Edits to a minibinder against RsmD

The target is the 16S rRNA (guanine(966)-N(2))-methyltransferase RsmD from a Planctomycetota bacterium.

Target sequence: MVNVDMKSRHCAYSTHMLRITAGEHRGRKLPVPDVKATRPLVERARMAVLDHMRPILEDARVWDVYAGSGILGFETLSRGASEVVAIEGHARAIRQLQETAELLGYAGRVQILRIDAHRFLGSAESELAPDVVFFDPPYKDFQGAKRSGVWELFCEMSRRLNPGGCSVVHTPRGILNPTEMGELPGLVQRDYGTTSLYWWHAPTDGCIS

Starting binder sequence: MAKLNVSIKPSGKSFRRIRVKVFFKGRPLRVVVRAPRPVKNVSEEQLLEAVRRYVGTDNFEILSVEFAR

Folding the sequences together gives this model.
């Protein structure tokens, strides 16, 4: 097996690396094959998201929507998640996701789907509800005619969460208006420079008590 | 109609998760049902209702359970 393709492709397009910050692969660096095709959170913000979700990560079913490099999904696996469905439409990102899953020993716990995110909820892979949803669409999807659709998709996925689950969307800073925020009561905003994270927690009244 | 094929007798130890093997749409699947705080017991009715919310129908059969902290 020739090892040149990974390094050559990485060197030709990007040298940026993302680090897994905790768990069994803490410190492992993952390549980012195309910076424009992926927009990962800065490491500090990513750690804050994953630390916030810590109470529900062990055994979690995760949807990594607009997965890109897969860093968020792989971080959850490193921290004890049971499985990840990575939803990504870009062929290059899919290949990188597959290679990274193999490298980390997660091929059996990651379902990598090359599918339009708007078609995922009709698929067999969406039949079991998630505990965690990461939602990181291209910023241009929050503009113009696509905006209402992409926001509605996040709301629909959030409403699919298991009791006590959590969803988070990564956006341009302060992009959501009060009407949109009201569609998910209790939505919380956190700003990180020119971007925002919006967090939603599903009700716990369906949990065992 | 949902079915429970296992005994769920309490062990005396608390748990926050129940790892459940579920027969659903012709195949076994693994789901995890959660408690927000540790508990020591779960009734058959509570477990069936919690799994129903995870799979979205009453059309399943619970094959096994494993309690976890």
């Amino acid at each position: 097996m020739v090892n040149v393709d990974m390094k050559s492709r990485h060197c030709a397009y990007s040298t940026h690396m993302l680090r897994i910050t905790a768990g069994e692969h803490r410190g492992r660096k993952l390549p980012v094959p195309d910076v424009k095709a992926t927009r990962p959170l800065v490491e500090r913000a990513r750690m804050a998201v994953l630390d916030h979700m810590r109470p529900i990560l062990e055994d979690a079913r995760v949807w990594d929507v607009y997965a890109g490099s897969g860093i968020l999904g792989f971080e959850t696996l490193s921290r004890g998640a049971s499985e990840v469905v990575a939803i990504e439409g870009h062929a290059r990102a899919i290949r990188q996701l597959q290679e990274t899953a193999e490298l980390l020993g997660y091929a059996g716990r990651v379902q990598i789907l090359r599918i339009d995110a708007h078609r995922f909820l009709g698929s067999a892979e969406s039949e079991l509800a998630p505990d965690v949803v990461f939602f990181d669409p291209p910023y241009k999807d929050f503009q113009g005619a696509k905006r209402s659709g992409v926001w509605e998709l996040f709301c629909e996925m959030s409403r699919r969460l298991n009791p006590g689950g959590c969803s988070v969307v990564h956006t341009p800073r302060g992009i959501l208006n009060p009407t949109e925020m009201g569609e998910l009561p209790g939505l919380v905003q956190r700003d990180y420079g020119t971007t925002s994270l919006y967090w939603w927690h599903a009700p716990t009244d369906g949990c065992i008590s | 109609m949902a079915k429970l094929n296992v005994s769920i007798k309490p062990s005396g130890k608390s748990f926050r998760r129940i790892r459940v093997k579920v027969f659903f749409k012709g195949r076994p699947l693994r789901v995890v049902v959660r408690a927000p705080r540790p508990v020591k017991n779960v009734s058959e009715e509570q477990l069936l209702e919690a799994v129903r919310r995870y799979v979205g129908t009453d059309n399943f059969e619970i094959l096994s359970v494993e309690f976890a902290r």

All structures and binding changes described here are computational predictions, not experimental observations.

The first variant changes P to L at position 36, in a binder loop, and the predicted interface is more stable. The proline rests against target C207. Leucine keeps that contact, reaches target T204 and forms a main-chain hydrogen bond with target I208. Both its longer side chain and its backbone NH, which proline lacks, could help. This variant becomes the reference, the design on which further edits are made and judged.

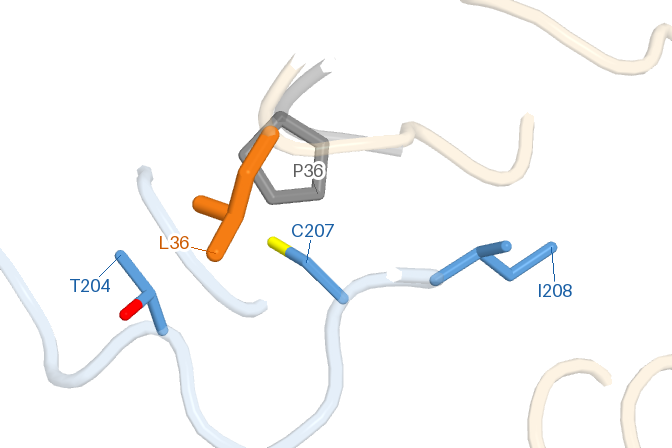
P to L at position 36 beside target T204, C207 and I208, with the old side chain gray, the new one orange and target residues blue. Only one of the repeated predictions is pictured each time, with dashes for its possible hydrogen bonds; only those that persist from model to model count as bonds in the text.

With F to Y at position 15 and R to Y at position 34, the binder's hold is expected to loosen greatly. Binder F15, in a loop, has no persistent target contact. Binder R34, on the second strand, forms a salt bridge with target D131, lies against I56, hydrogen bonds to the backbone of I56 and E58, and pairs its main chain with I208. The variant cannot be placed reliably, but losing the arginine is the likelier cause. The reference stays.

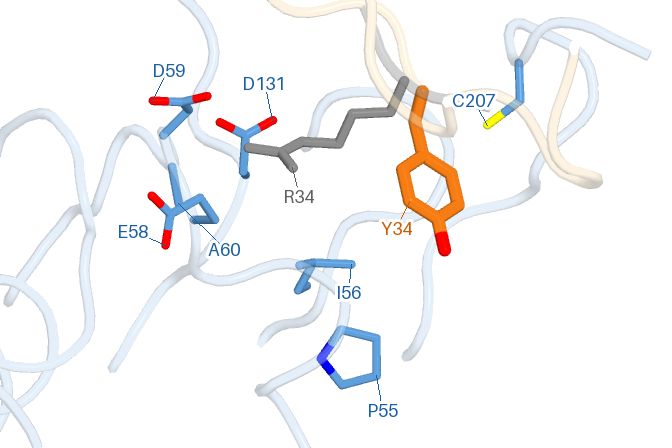
R to Y at position 34, with target I56, E58, D59 and D131.

If you make R to Y at position 34 alone, predicted binding drops sharply, again without a reliable pose. This edit is therefore enough to do the damage, and it is discarded. A neutral ring presumably cannot replace a guanidinium that both offsets an aspartate's charge and donates hydrogen bonds to the target backbone.

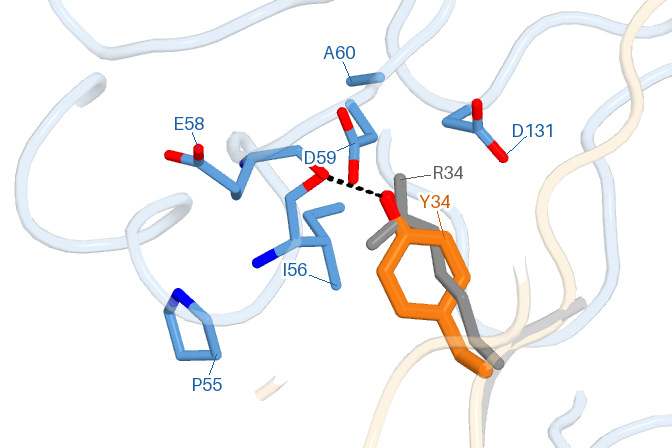
R to Y at position 34 near target P55, I56, E58 and D131.

A to Y at position 50 with Y to S at position 54, both in the binder's helix, produces tighter predicted binding than the reference. Binder A50 has no lasting contact, whereas Y50 lies against target P163. Binder Y54 covers target N162 and P163; the serine instead hydrogen bonds to N162 and makes a main-chain hydrogen bond with target A129. Binder K25 also gains packing against target E127. Moving the ring one helical turn may preserve the proline contact while letting the backbone approach, though neither edit is isolated. Both are carried forward.

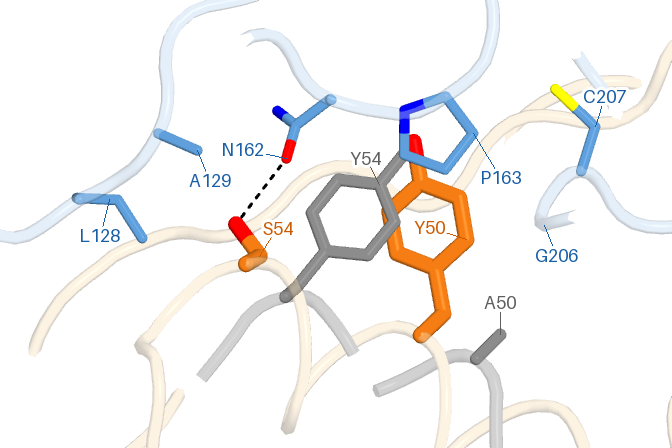
A to Y at position 50 and Y to S at position 54, with target A129, N162 and P163.

Put simply, R to S at position 34 with Q to L at position 46 makes the modelled binder stick far less tightly. In the reference, binder Q46 sits in the helix against target I208. No dependable pose shows what leucine does there, but serine is uncharged and probably much too short to replace the arginine's link to target D131. Neither edit is kept.

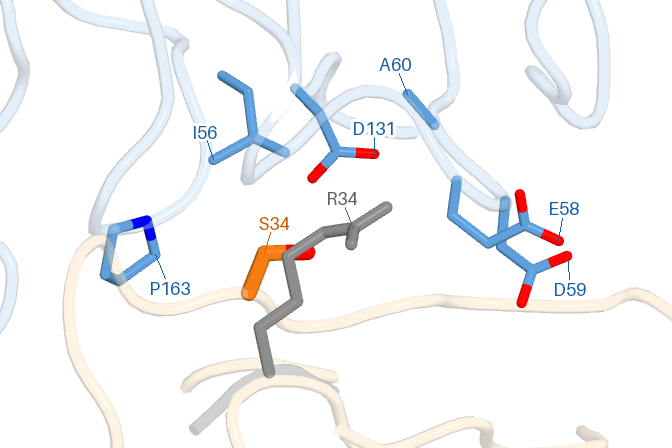
R to S at position 34, with target I56, E58 and D131.

After R to Y at position 34 alone, now on the updated reference, the predicted interface is far less stable. This time the tyrosine can be placed: it touches target I56 and retains the hydrogen bonds to the backbone of I56, E58 and I208. What disappears is the salt bridge to target D131, which suggests that the charge matters. The reference keeps its arginine.

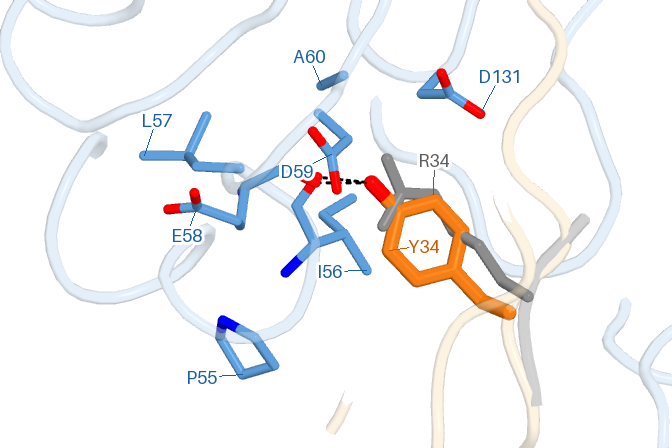
R to Y at position 34 among target I56, L57, E58 and D131.

With R to Q at position 16, on the first strand, the binder's hold is expected to stay about the same. The arginine only grazes target P55 and the glutamine makes no lasting contact, so there seems little to lose or gain. The edit is not adopted.

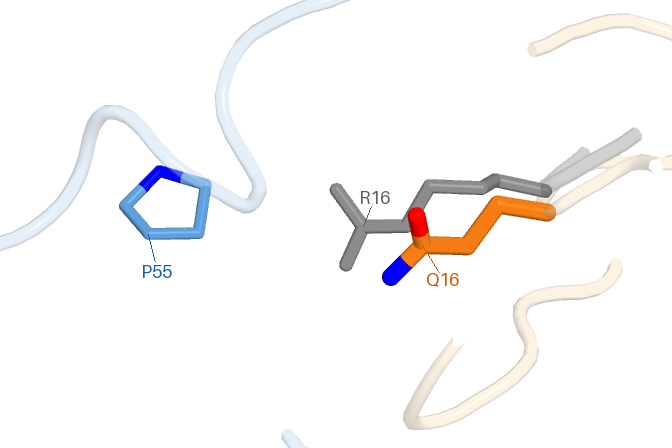
R to Q at position 16, with target P55.

If you change R to I at position 34 and V to Y at position 42, computed binding falls steeply. Binder V42 is a loop residue resting on target I208. Without a trustworthy pose the tyrosine's effect is unknown, but isoleucine offers neither the charge nor the side-chain hydrogen bonds of binder R34. The reference is unchanged.

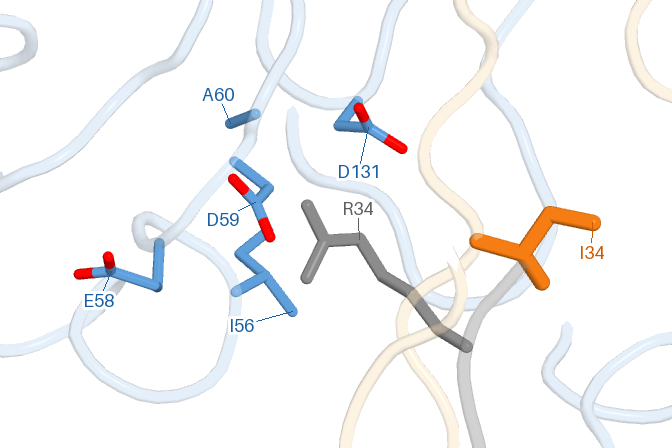
R to I at position 34, laid onto the reference's pose, with target I56, E58 and D131.

R to H at position 19 with L to V at position 29 gives tighter predicted binding than the reference. On the first strand, histidine stays against target D59, trading the arginine's salt bridge for a hydrogen bond. On the second, valine touches target L128 as leucine does. Elsewhere, binder F24 gains contact with target E127 and L128, and binder R30 gains a backbone hydrogen bond to target R61. The smaller side chains may let the sheet settle closer, though the credit cannot be divided. This is the new reference.

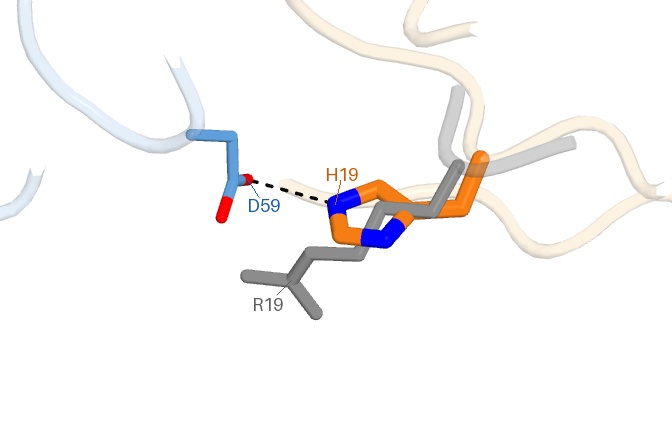
R to H at position 19, with target D59.

Changing K to L at position 9, in a loop, makes the modelled binder stick much less tightly. Neither residue contacts the target consistently, so the contacts do not explain this result. The lysine stays.

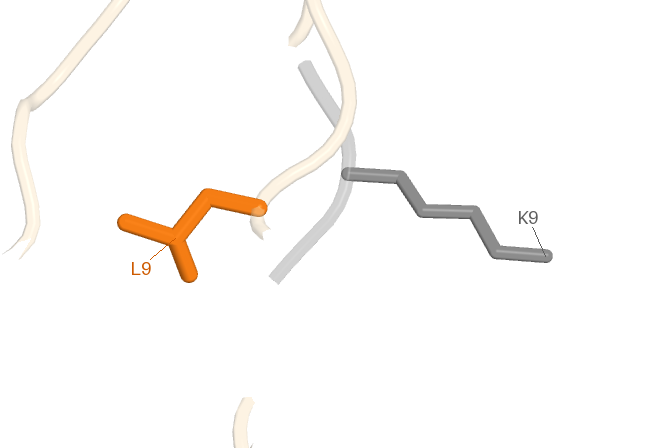
K to L at position 9, with no target residue near enough to draw.

After R to Y at position 34 and L to A at position 36, the computed interface is much less stable. The edits remove the charge facing target D131 and shorten the side chain lying on target T204 and C207, and no reliable pose emerges. Since the tyrosine is so damaging alone, the alanine's share is unknown. Both are dropped.

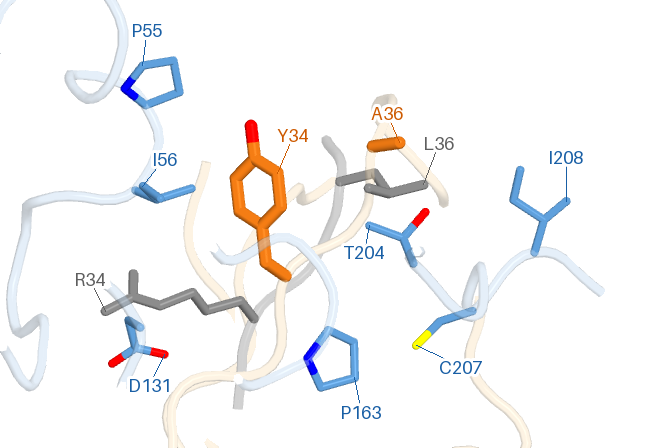
R to Y at position 34 and L to A at position 36, with target D131, T204, C207 and I208.

With H to R at position 19 and K to N at position 25, the binder's predicted hold is essentially unchanged. Arginine restores the salt bridge to target D59, while loop position 25 exchanges its packing and salt bridge with target E127 for a hydrogen bond. The effects may cancel, or both may be small. The reference stands.

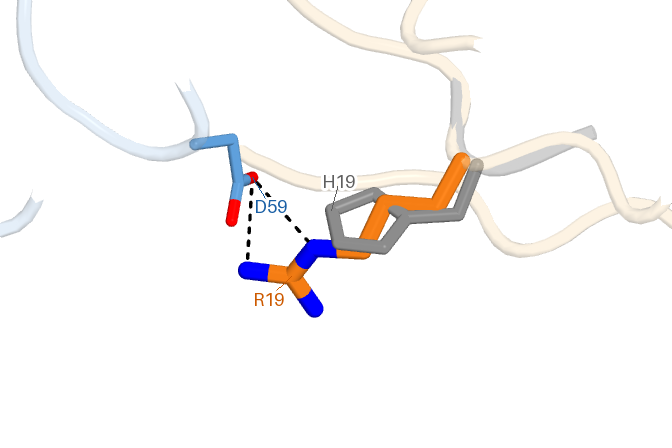
H to R at position 19, with target D59.

If you make V to P at position 42 and Y to A at position 50, predicted binding goes down. Proline still touches target I208, but alanine gives up the tyrosine's packing against target N162, P163 and C207 and merely brushes G206. New contacts from binder R34 to target I56 and binder V39 to target I208 do not compensate. The lost ring is the likelier cause, although proline could also strain its loop. Neither edit is retained.

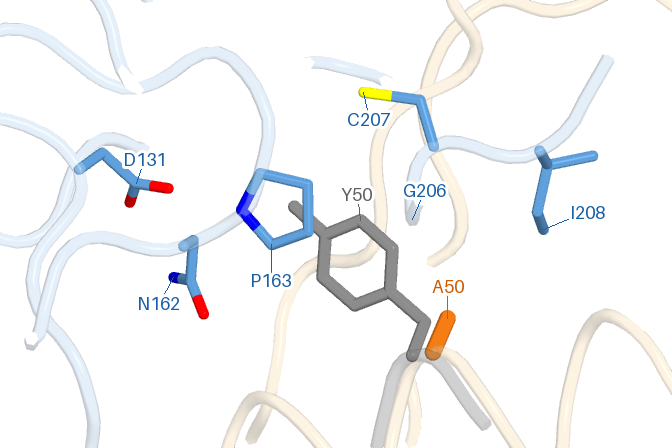
Y to A at position 50, with target N162, P163, G206 and C207.

H to R at position 19 with L to S at position 36 produces predicted binding about equal to the reference's. Serine keeps contact with target C207 but loses T204 and the main-chain bond to I208. Binder R19 and R30 gain salt bridges to target D59, binder R27 loses one to target E127, and binder R34 shifts a hydrogen bond from the backbone of target D59 to that of I56. The gains may offset the losses, so the leucine appears dispensable in this setting. The reference remains.

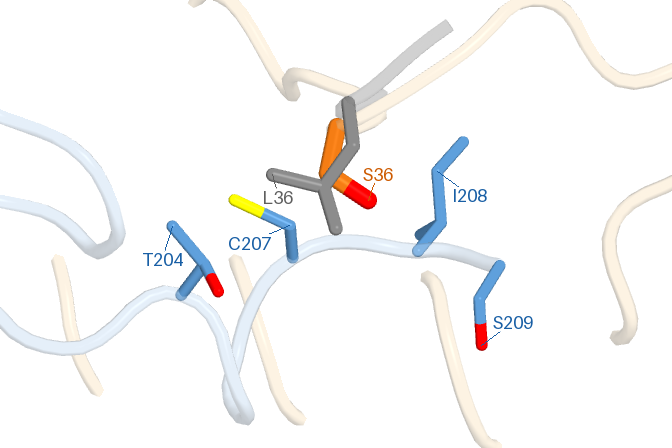
L to S at position 36, with target T204, C207 and I208.

Put simply, V to Y at position 39 makes the modelled binder stick less tightly. The valine, in a loop, touches target S209; tyrosine keeps that contact, hydrogen bonds to the same residue's backbone and reaches target I208. These added contacts do not account for the decline, and the valine stays.

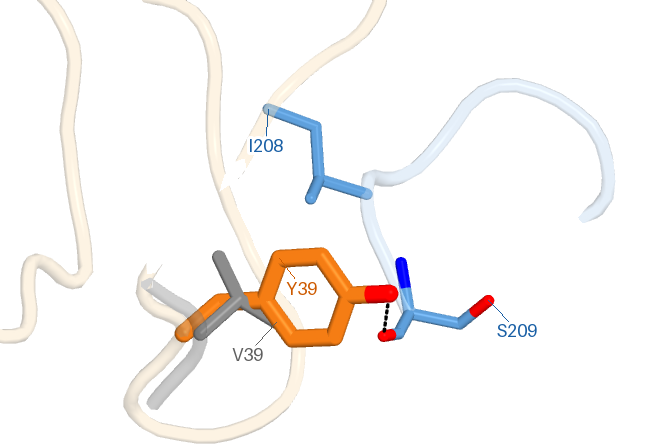
V to Y at position 39, with target I208 and S209.

After R to E at position 30 and S to Q at position 54, the predicted interface is far less stable. Glutamate, on the second strand, keeps the backbone hydrogen bond to target R61 but loses the bond to target S82. Glutamine leans on target N162 without the serine's hydrogen bonds to N162 and A129. Packing also shifts around target I208, and binder F24 leaves target E127. Repulsion near target D59 and crowding at binder position 54 are both plausible causes. The pair is discarded.

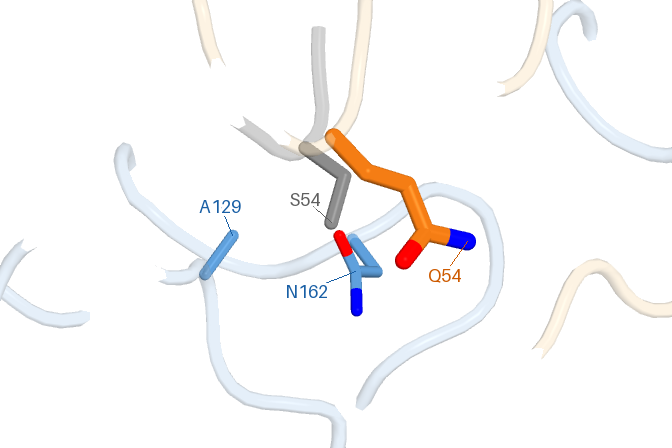
S to Q at position 54, with target A129 and N162.

With R to D at position 27 and R to K at position 30, both on the second strand, the binder's hold is expected to remain about the same. Aspartate loses the salt bridge to target E127, which also loses contact with binder F24. Lysine keeps the backbone bond to target R61 but not the bond to target S82. These lost contacts seem to matter little, so losing S82 alone is unlikely to explain the previous result. The reference is kept.

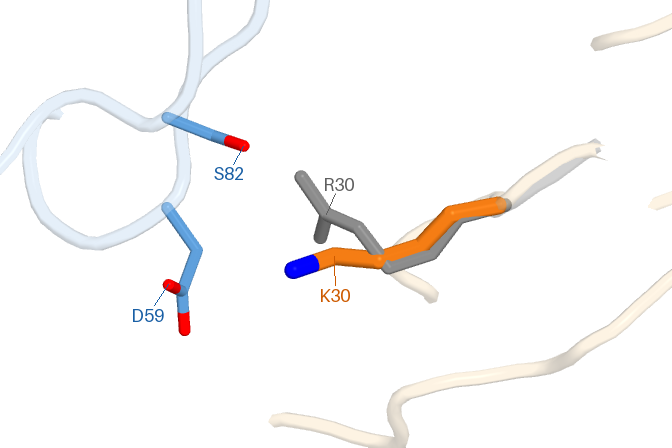
R to K at position 30, with target D59 and S82.

The best design therefore carries R to H at position 19, L to V at position 29, P to L at position 36, A to Y at position 50 and Y to S at position 54. It is predicted to bind far better than the start, with a confidently modelled interface.

Final binder sequence: MAKLNVSIKPSGKSFRRIHVKVFFKGRPVRVVVRALRPVKNVSEEQLLEYVRRSVGTDNFEILSVEFAR

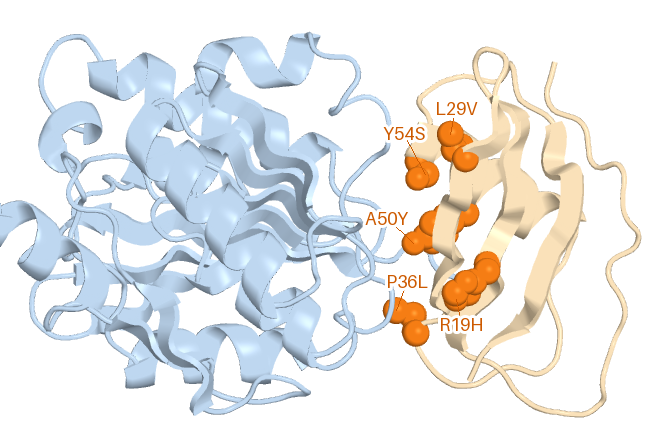
The whole final complex, with the target pale blue, the binder pale orange and side chains that differ from the start as orange spheres.

Above all, the predictions favor arginine at binder position 34, bridging to target D131 and bonding to the backbone around target E58. Every variant with tyrosine, serine or isoleucine there fares far worse. They favor leucine over proline at binder position 36, alongside target T204, C207 and I208. In the helix they favor an aromatic ring at position 50 against target P163, together with a small polar residue at 54 beside target A129 and N162. Binder H19 and V29 help as a pair, with a hydrogen bond donor facing target D59 and a compact hydrophobic group on target L128, though arginine at 19 also appears acceptable. Individual salt bridges to target E127 seem optional.

On the binder, the predictions argue against leucine at 9, tyrosine at 39, proline at 42 combined with alanine at 50, and glutamate at 30 combined with glutamine at 54. Positions 9 and 39 also call for care in reading a model: a residue with no steady target contact can matter, and extra contacts need not improve predicted binding.